Side-chain replacements in a nanobody against a Bacteroidota acyl-ACP desaturase

The starting design was a nanobody (VHH) modelled against a largely helical surface of an acyl-ACP desaturase from Bacteroidota. Residues are numbered sequentially along each chain, not by an antibody scheme. All structures and binding effects described here were computed, and none was measured.

Target sequence: MGTGSDPYRSFVYTSFQELATNVSHRRVASLSKKSGNHLLAKMCGLVAADEARHANAYKHFVTRIFELDPSEMMLAFEDMMKRKIVMPAHFLRESGMKISELWAHFSDAAQRCMVYTTQDYIDILISLIKEWGIEEISGLNNEAEKARDYLMNLPQRLQRLSERIKIPEKQYEFKWLSV

Starting nanobody: DVQLVESGGGLVQAGGSLRVSCAASGRTSSIRLQGWFRQAPGKEREFVAAIALFTHSTYYADSVKGRFTISRDSAKNTVYLQMNSLKPEDTAVYYCAALVRDPGGGGTSFGLKIYWGQGTQVTVSS

Binder L33 in CDR1, framework F37 and F47, and L99 and I114 in CDR3 covered a hydrophobic strip formed by target L39, M43, L46 and V47. In CDR2, T55, S57 and Y59 hydrogen-bonded to target D50, while R32 in CDR1 formed a salt bridge with target E51. Each variant was compared with its parent, the best design up to that point.

The first variant combined T55W in CDR2 with T108I in CDR3, and predicted affinity was higher. Threonine 55 had hydrogen-bonded to target D50 and packed against D50 and H54. Tryptophan kept that packing, reached target Y58 and hydrogen-bonded to H54 instead. Binder residue 108 went from grazing target A109 to resting on L31. Either larger side chain may have helped by burying more surface. This variant became the parent.

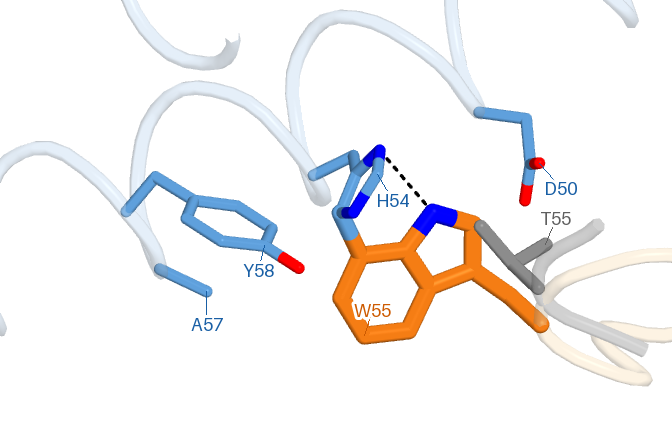
T55W beside target D50, H54 and Y58, with the old side chain gray, the new one orange and target residues blue. In every panel, a dashed line is a polar contact in that particular model; some don't hold up in repeat predictions, and the text doesn't count them.

S57K with Y59T, both in CDR2, was strongly disfavored by the calculation. The serine had hydrogen-bonded to target D50, and the tyrosine had bonded to D50 and R53 while lying against L46. The variant could not be placed reliably, so its contacts are unknown. Lysine near target R53 and a shorter side chain at 59 were both plausible liabilities.

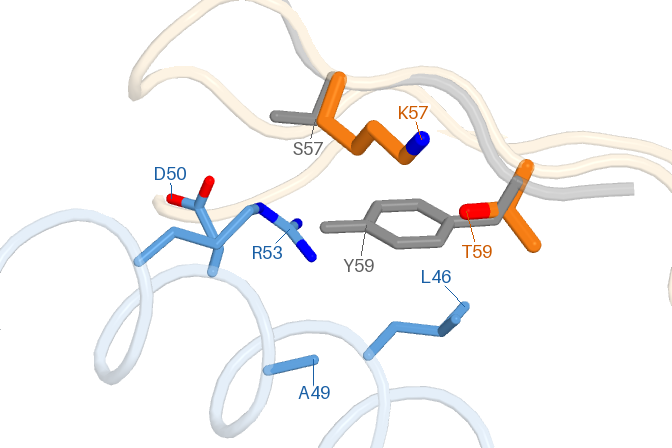
S57K and Y59T near target L46, D50 and R53.

S57R together with I108W was predicted to weaken binding. Binder 57 lost its hydrogen bond to target D50 and lay against R53, bringing two positive charges together, and binder Y59 lost its bond to R53. Tryptophan 108 added target S32 and C113 to the existing L31 contact. Repulsion at 57 seemed the likelier cause, though it was not tested alone.

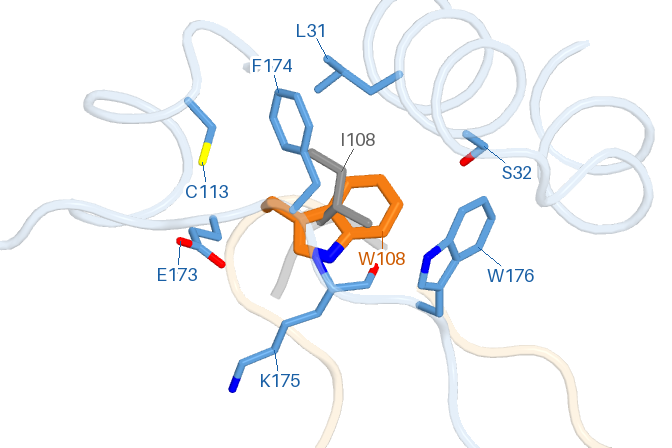
I108W with target L31, S32 and C113.

F110W in CDR3 left predicted affinity about the same. Like phenylalanine, tryptophan touched target V28, A110 and V115, but it exchanged A109 and C113 for S24, and the salt bridge from binder R32 disappeared. The larger ring apparently traded contacts without a net gain, and the parent was kept.

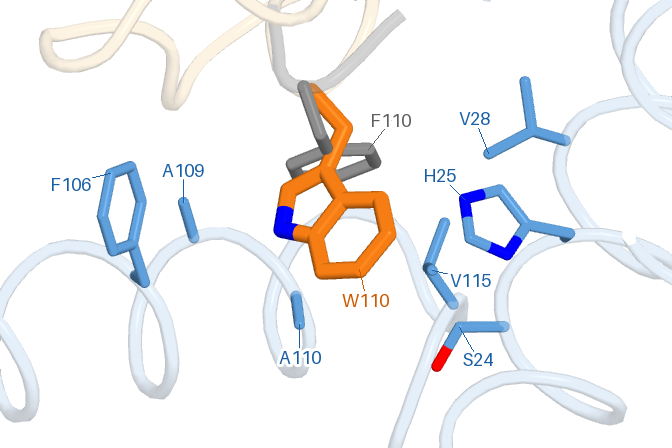
F110W among target S24, V28, A109, A110 and V115.

With R101Y, also in CDR3, the modelled interface was essentially unchanged. Arginine had hydrogen-bonded to target H25, whereas tyrosine found no lasting partner, suggesting that this bond contributed little. The replacement was not retained.

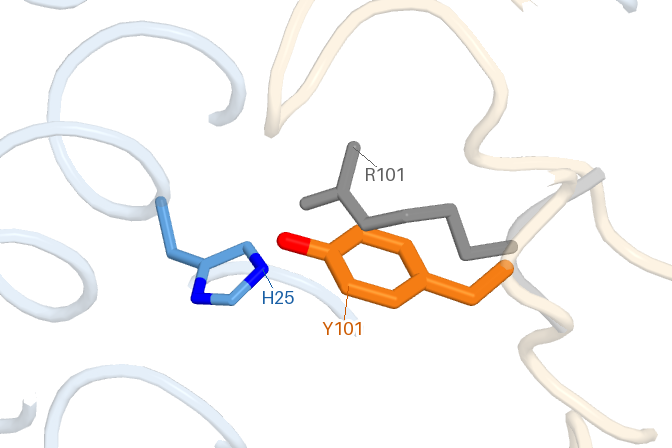
R101Y near target H25.

A97L, at the base of CDR3, was expected to reduce affinity sharply. Alanine had packed against target M43 within the hydrophobic strip, and with leucine no dependable binding mode emerged. There was probably no room for a larger side chain, however well its chemistry matched.

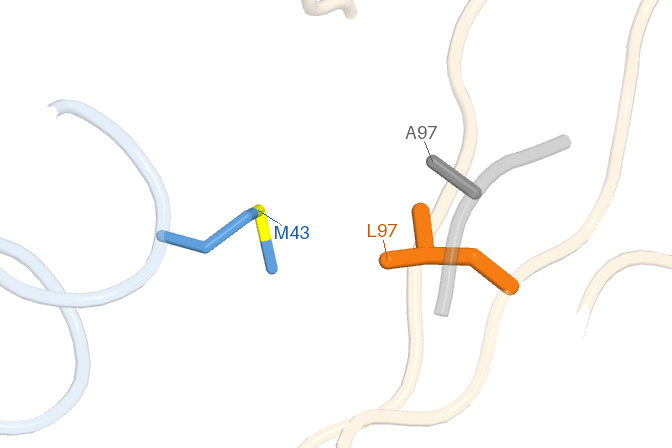
A97L next to target M43.

For R32W in CDR1, predicted affinity was lower. The salt bridge to target E51 gave way to packing on H25 and V47. Since the bridge had vanished without penalty in the F110W variant, a poor fit of the bulky indole may have mattered more than the lost charge.

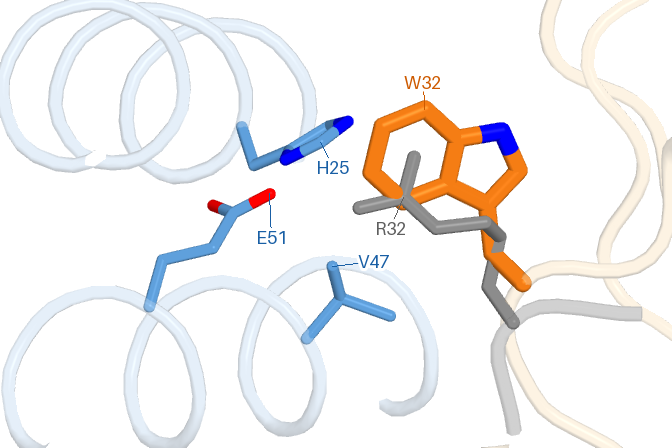
R32W with target H25, V47 and E51.

Pairing R32E with L112Q in CDR3 was neither favored nor disfavored by the calculation. Glutamate replaced the salt bridge with a like-charge approach to target E51, but hydrogen-bonded to H25. Glutamine left the leucine's contact with target V28, also bonded to H25 and touched C44. Binder I108 moved from target L31 to A20 and W103. Gains and losses seemed to cancel, and the parent stayed.

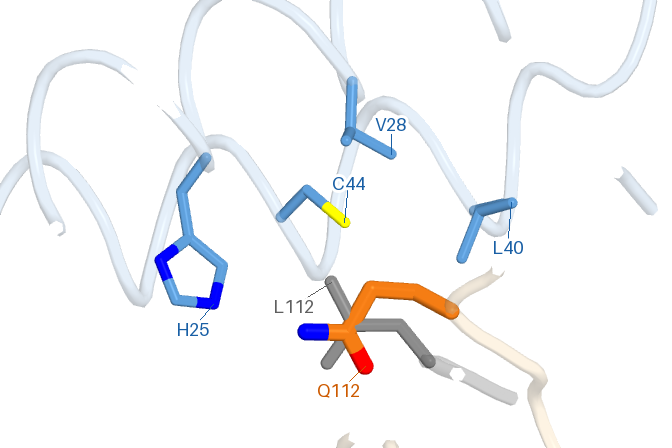
L112Q among target H25, V28, L40 and C44.

When Y59F was combined with R101K, P103V and L112Y in CDR3, the modelled interface deteriorated. Phenylalanine kept target L46 but lacked the hydroxyl that had bonded to D50 and R53. Lysine lost the arginine's bond to target H25, and valine, like proline, only brushed the target. Tyrosine 112 left target V28 to pack against and hydrogen-bond to H25, while binder I108 lost target L31. No single replacement could be blamed.

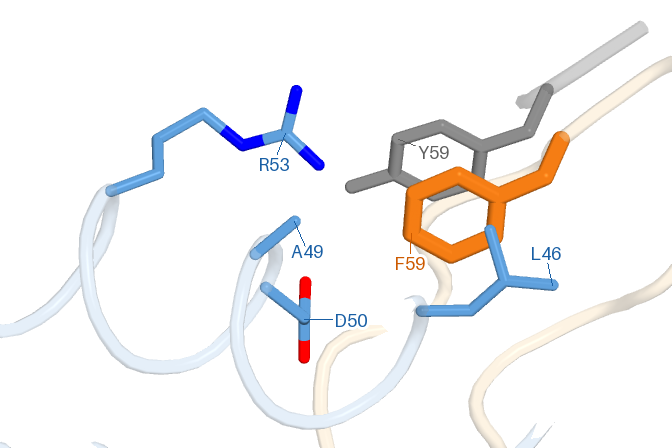
Y59F near target L46, D50 and R53.

A variant carrying L33Q in CDR1 and G107I, S109Y and L112F in CDR3 was predicted to bind more weakly. Glutamine kept target L46 and bonded to its backbone, but gave up the leucine's packing on M43 and V47. Binder residues 107 and 109 made little or no contact before or after. Phenylalanine 112 moved from target V28 toward H25, M43, C44 and V47. The nanobody shifted, and its S57 lost target D50. A polar group on the hydrophobic strip may have contributed to the decline.

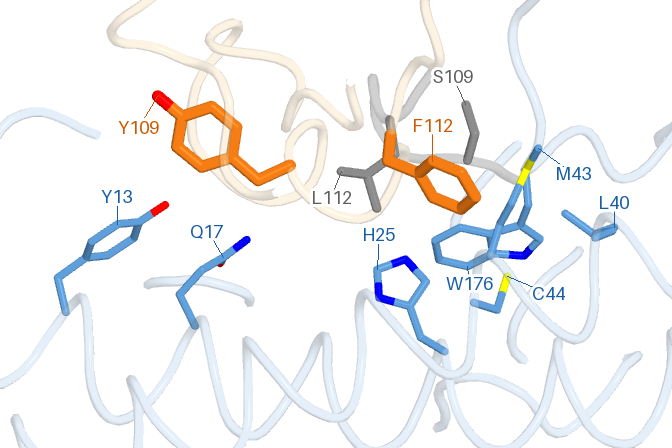
L112F and S109Y near target Y13, Q17, H25, M43 and C44, with the old binder laid onto the new pose.

L33R with I114Y in CDR3 gave much lower predicted affinity. Leucine had covered target M43, L46 and V47, and isoleucine had covered L39, L40 and M43. The variant had no trustworthy placement. Burying a charge on this strip, crowding it with a ring, or both could account for that.

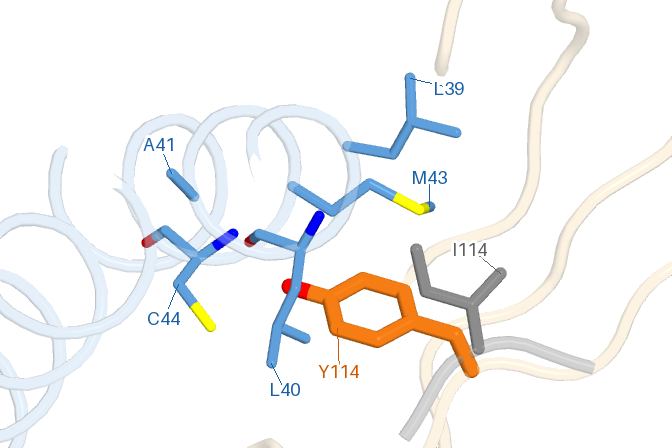
I114Y near target L39, L40 and M43, with the variant laid onto the parent's pose.

The conservative pair L33I and I108V had little effect on predicted binding and was not carried forward. Isoleucine 33 preserved the packing on target M43, L46 and V47, although binder A97 lost touch with M43. Residue 108 switched from target L31 to W176. The strip appeared to accept either aliphatic isomer at 33.

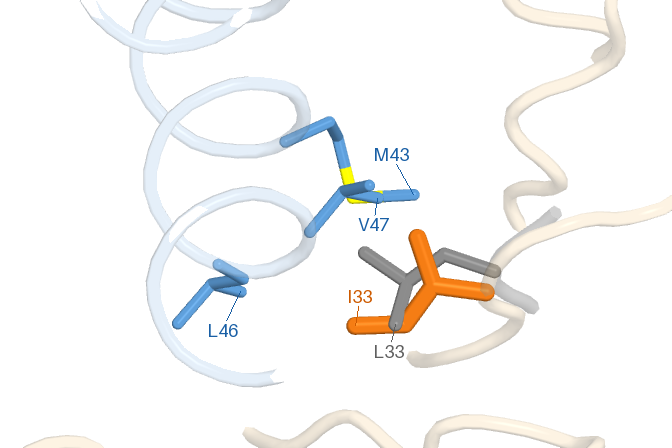
L33I against target M43, L46 and V47.

Y59M alone was expected to enhance affinity. Methionine kept the tyrosine's packing on target L46 and gave up its hydrogen bonds to D50 and R53. Binder W55 now also packed on target T14 and E18 and hydrogen-bonded to E18, while the R32 salt bridge was lost. A flexible hydrophobic chain may have let CDR2 settle more closely, and the tyrosine's polar bonds were evidently dispensable. This became the new parent.

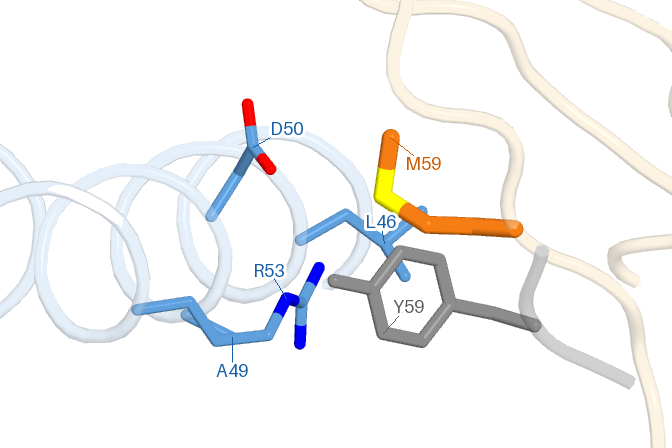
Y59M beside target L46, D50 and R53.

With G111F and L112F in CDR3, the modelled interface deteriorated markedly. Glycine had only skimmed target W176, whereas phenylalanine 111 packed on F106, A109, A110 and F174. Phenylalanine 112 exchanged target V28 for H25. The nanobody shifted, its F110 lost target V115, and its R32 regained the salt bridge. The added contacts did not explain the result; two adjacent rings may have strained the loop.

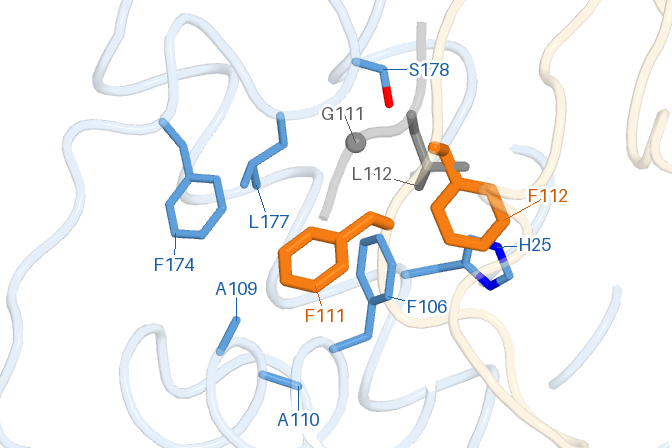
G111F and L112F among target H25, F106, A109, A110 and F174.

R32I, L53I in CDR2, R101Y and F110W together were favored by the calculation. Isoleucine 32 packed on target V47 where arginine had lacked a steady partner, and residue 53 still made no lasting contact. The pose shifted. Binder residue 101, previously just grazing target F106, now hydrogen-bonded to H25 and packed on A109, R112 and C113. Residue 110 kept target V115 but left A109, A110 and W176 for V28, L31 and S32. Both aromatic replacements had been neutral singly in an earlier parent, so any benefit probably depended on the new context. All four were carried forward.

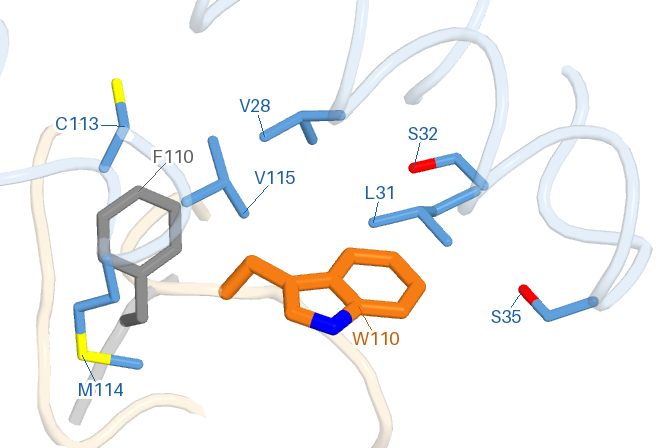
F110W with target V28, L31, S32 and V115, with the old binder laid onto the new pose.

The combination of W55T, S109G, W110Y and G111E was predicted to weaken binding. Threonine restored the bond to target D50 and kept H54, but lost T14, E18 and Y58. In a shifted pose, tyrosine 110 left the tryptophan's pocket and scarcely reached target W176, against which the formerly marginal residue 111 now packed. Glycine 109 gave up only faint contacts. Losing the two indoles was a plausible cause.

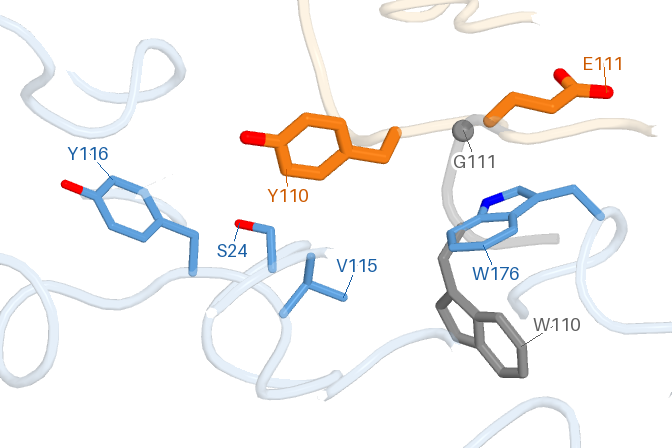
W110Y and G111E near target S24, V115 and W176, with the old binder laid onto the new pose.

W55T and W110Y by themselves were expected to reduce affinity greatly. Threonine again bonded to target D50 at the expense of T14, E18 and Y58. Tyrosine kept target V115 but traded V28, L31 and S32 for A109, A110 and C113. The pose moved, and binder Y101 lost target C113. At least one tryptophan therefore seemed important, though their shares could not be separated.

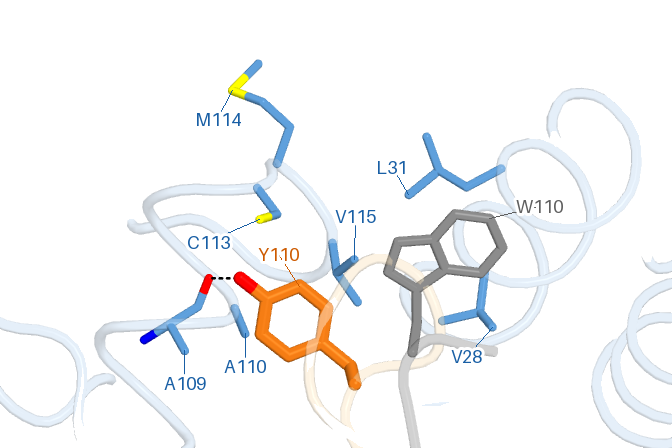
W110Y among target V28, L31, A109, C113 and V115.

The best design overall carried R32I, L53I, T55W, Y59M, R101Y, T108I and F110W. Its predicted affinity was much higher than that of the starting design, and its interface was modelled with confidence.

Final nanobody: DVQLVESGGGLVQAGGSLRVSCAASGRTSSIILQGWFRQAPGKEREFVAAIAIFWHSTMYADSVKGRFTISRDSAKNTVYLQMNSLKPEDTAVYYCAALVYDPGGGGISWGLKIYWGQGTQVTVSS

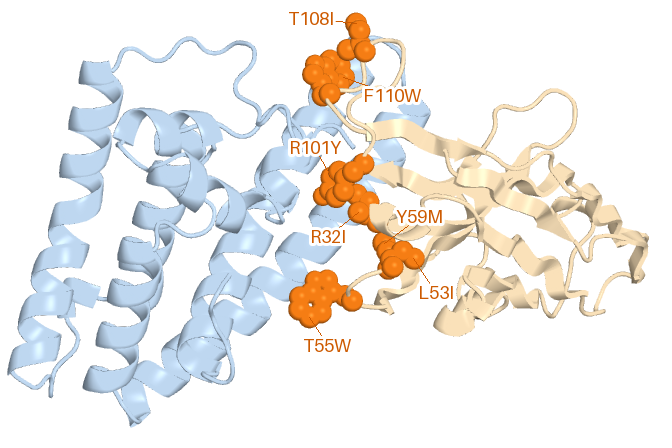
The final complex, with the target pale blue, the binder pale orange and side chains that differ from the start as orange spheres.

The predictions favored covering target L39, M43, L46 and V47 with aliphatic side chains at binder 33, 99 and 114, framework aromatics at 37, 47 and 116, and a small alanine at 97. In CDR2 they favored flexible methionine at 59 against target L46, serine at 57 bonded to target D50, and tryptophan at 55 spanning target T14, E18, H54 and Y58. They also favored, as a group, isoleucine at 32 on target V47, tyrosine at 101 by target H25, and tryptophan at 110 against target V28, L31 and V115. The salt bridge to target E51 appeared unnecessary. The calculations argued against bulk at 97 and tryptophan at 32 and, on evidence from combined replacements only, against positive charge at 57, polar or charged residues at 33, and aromatic rings at 111, 112 or 114.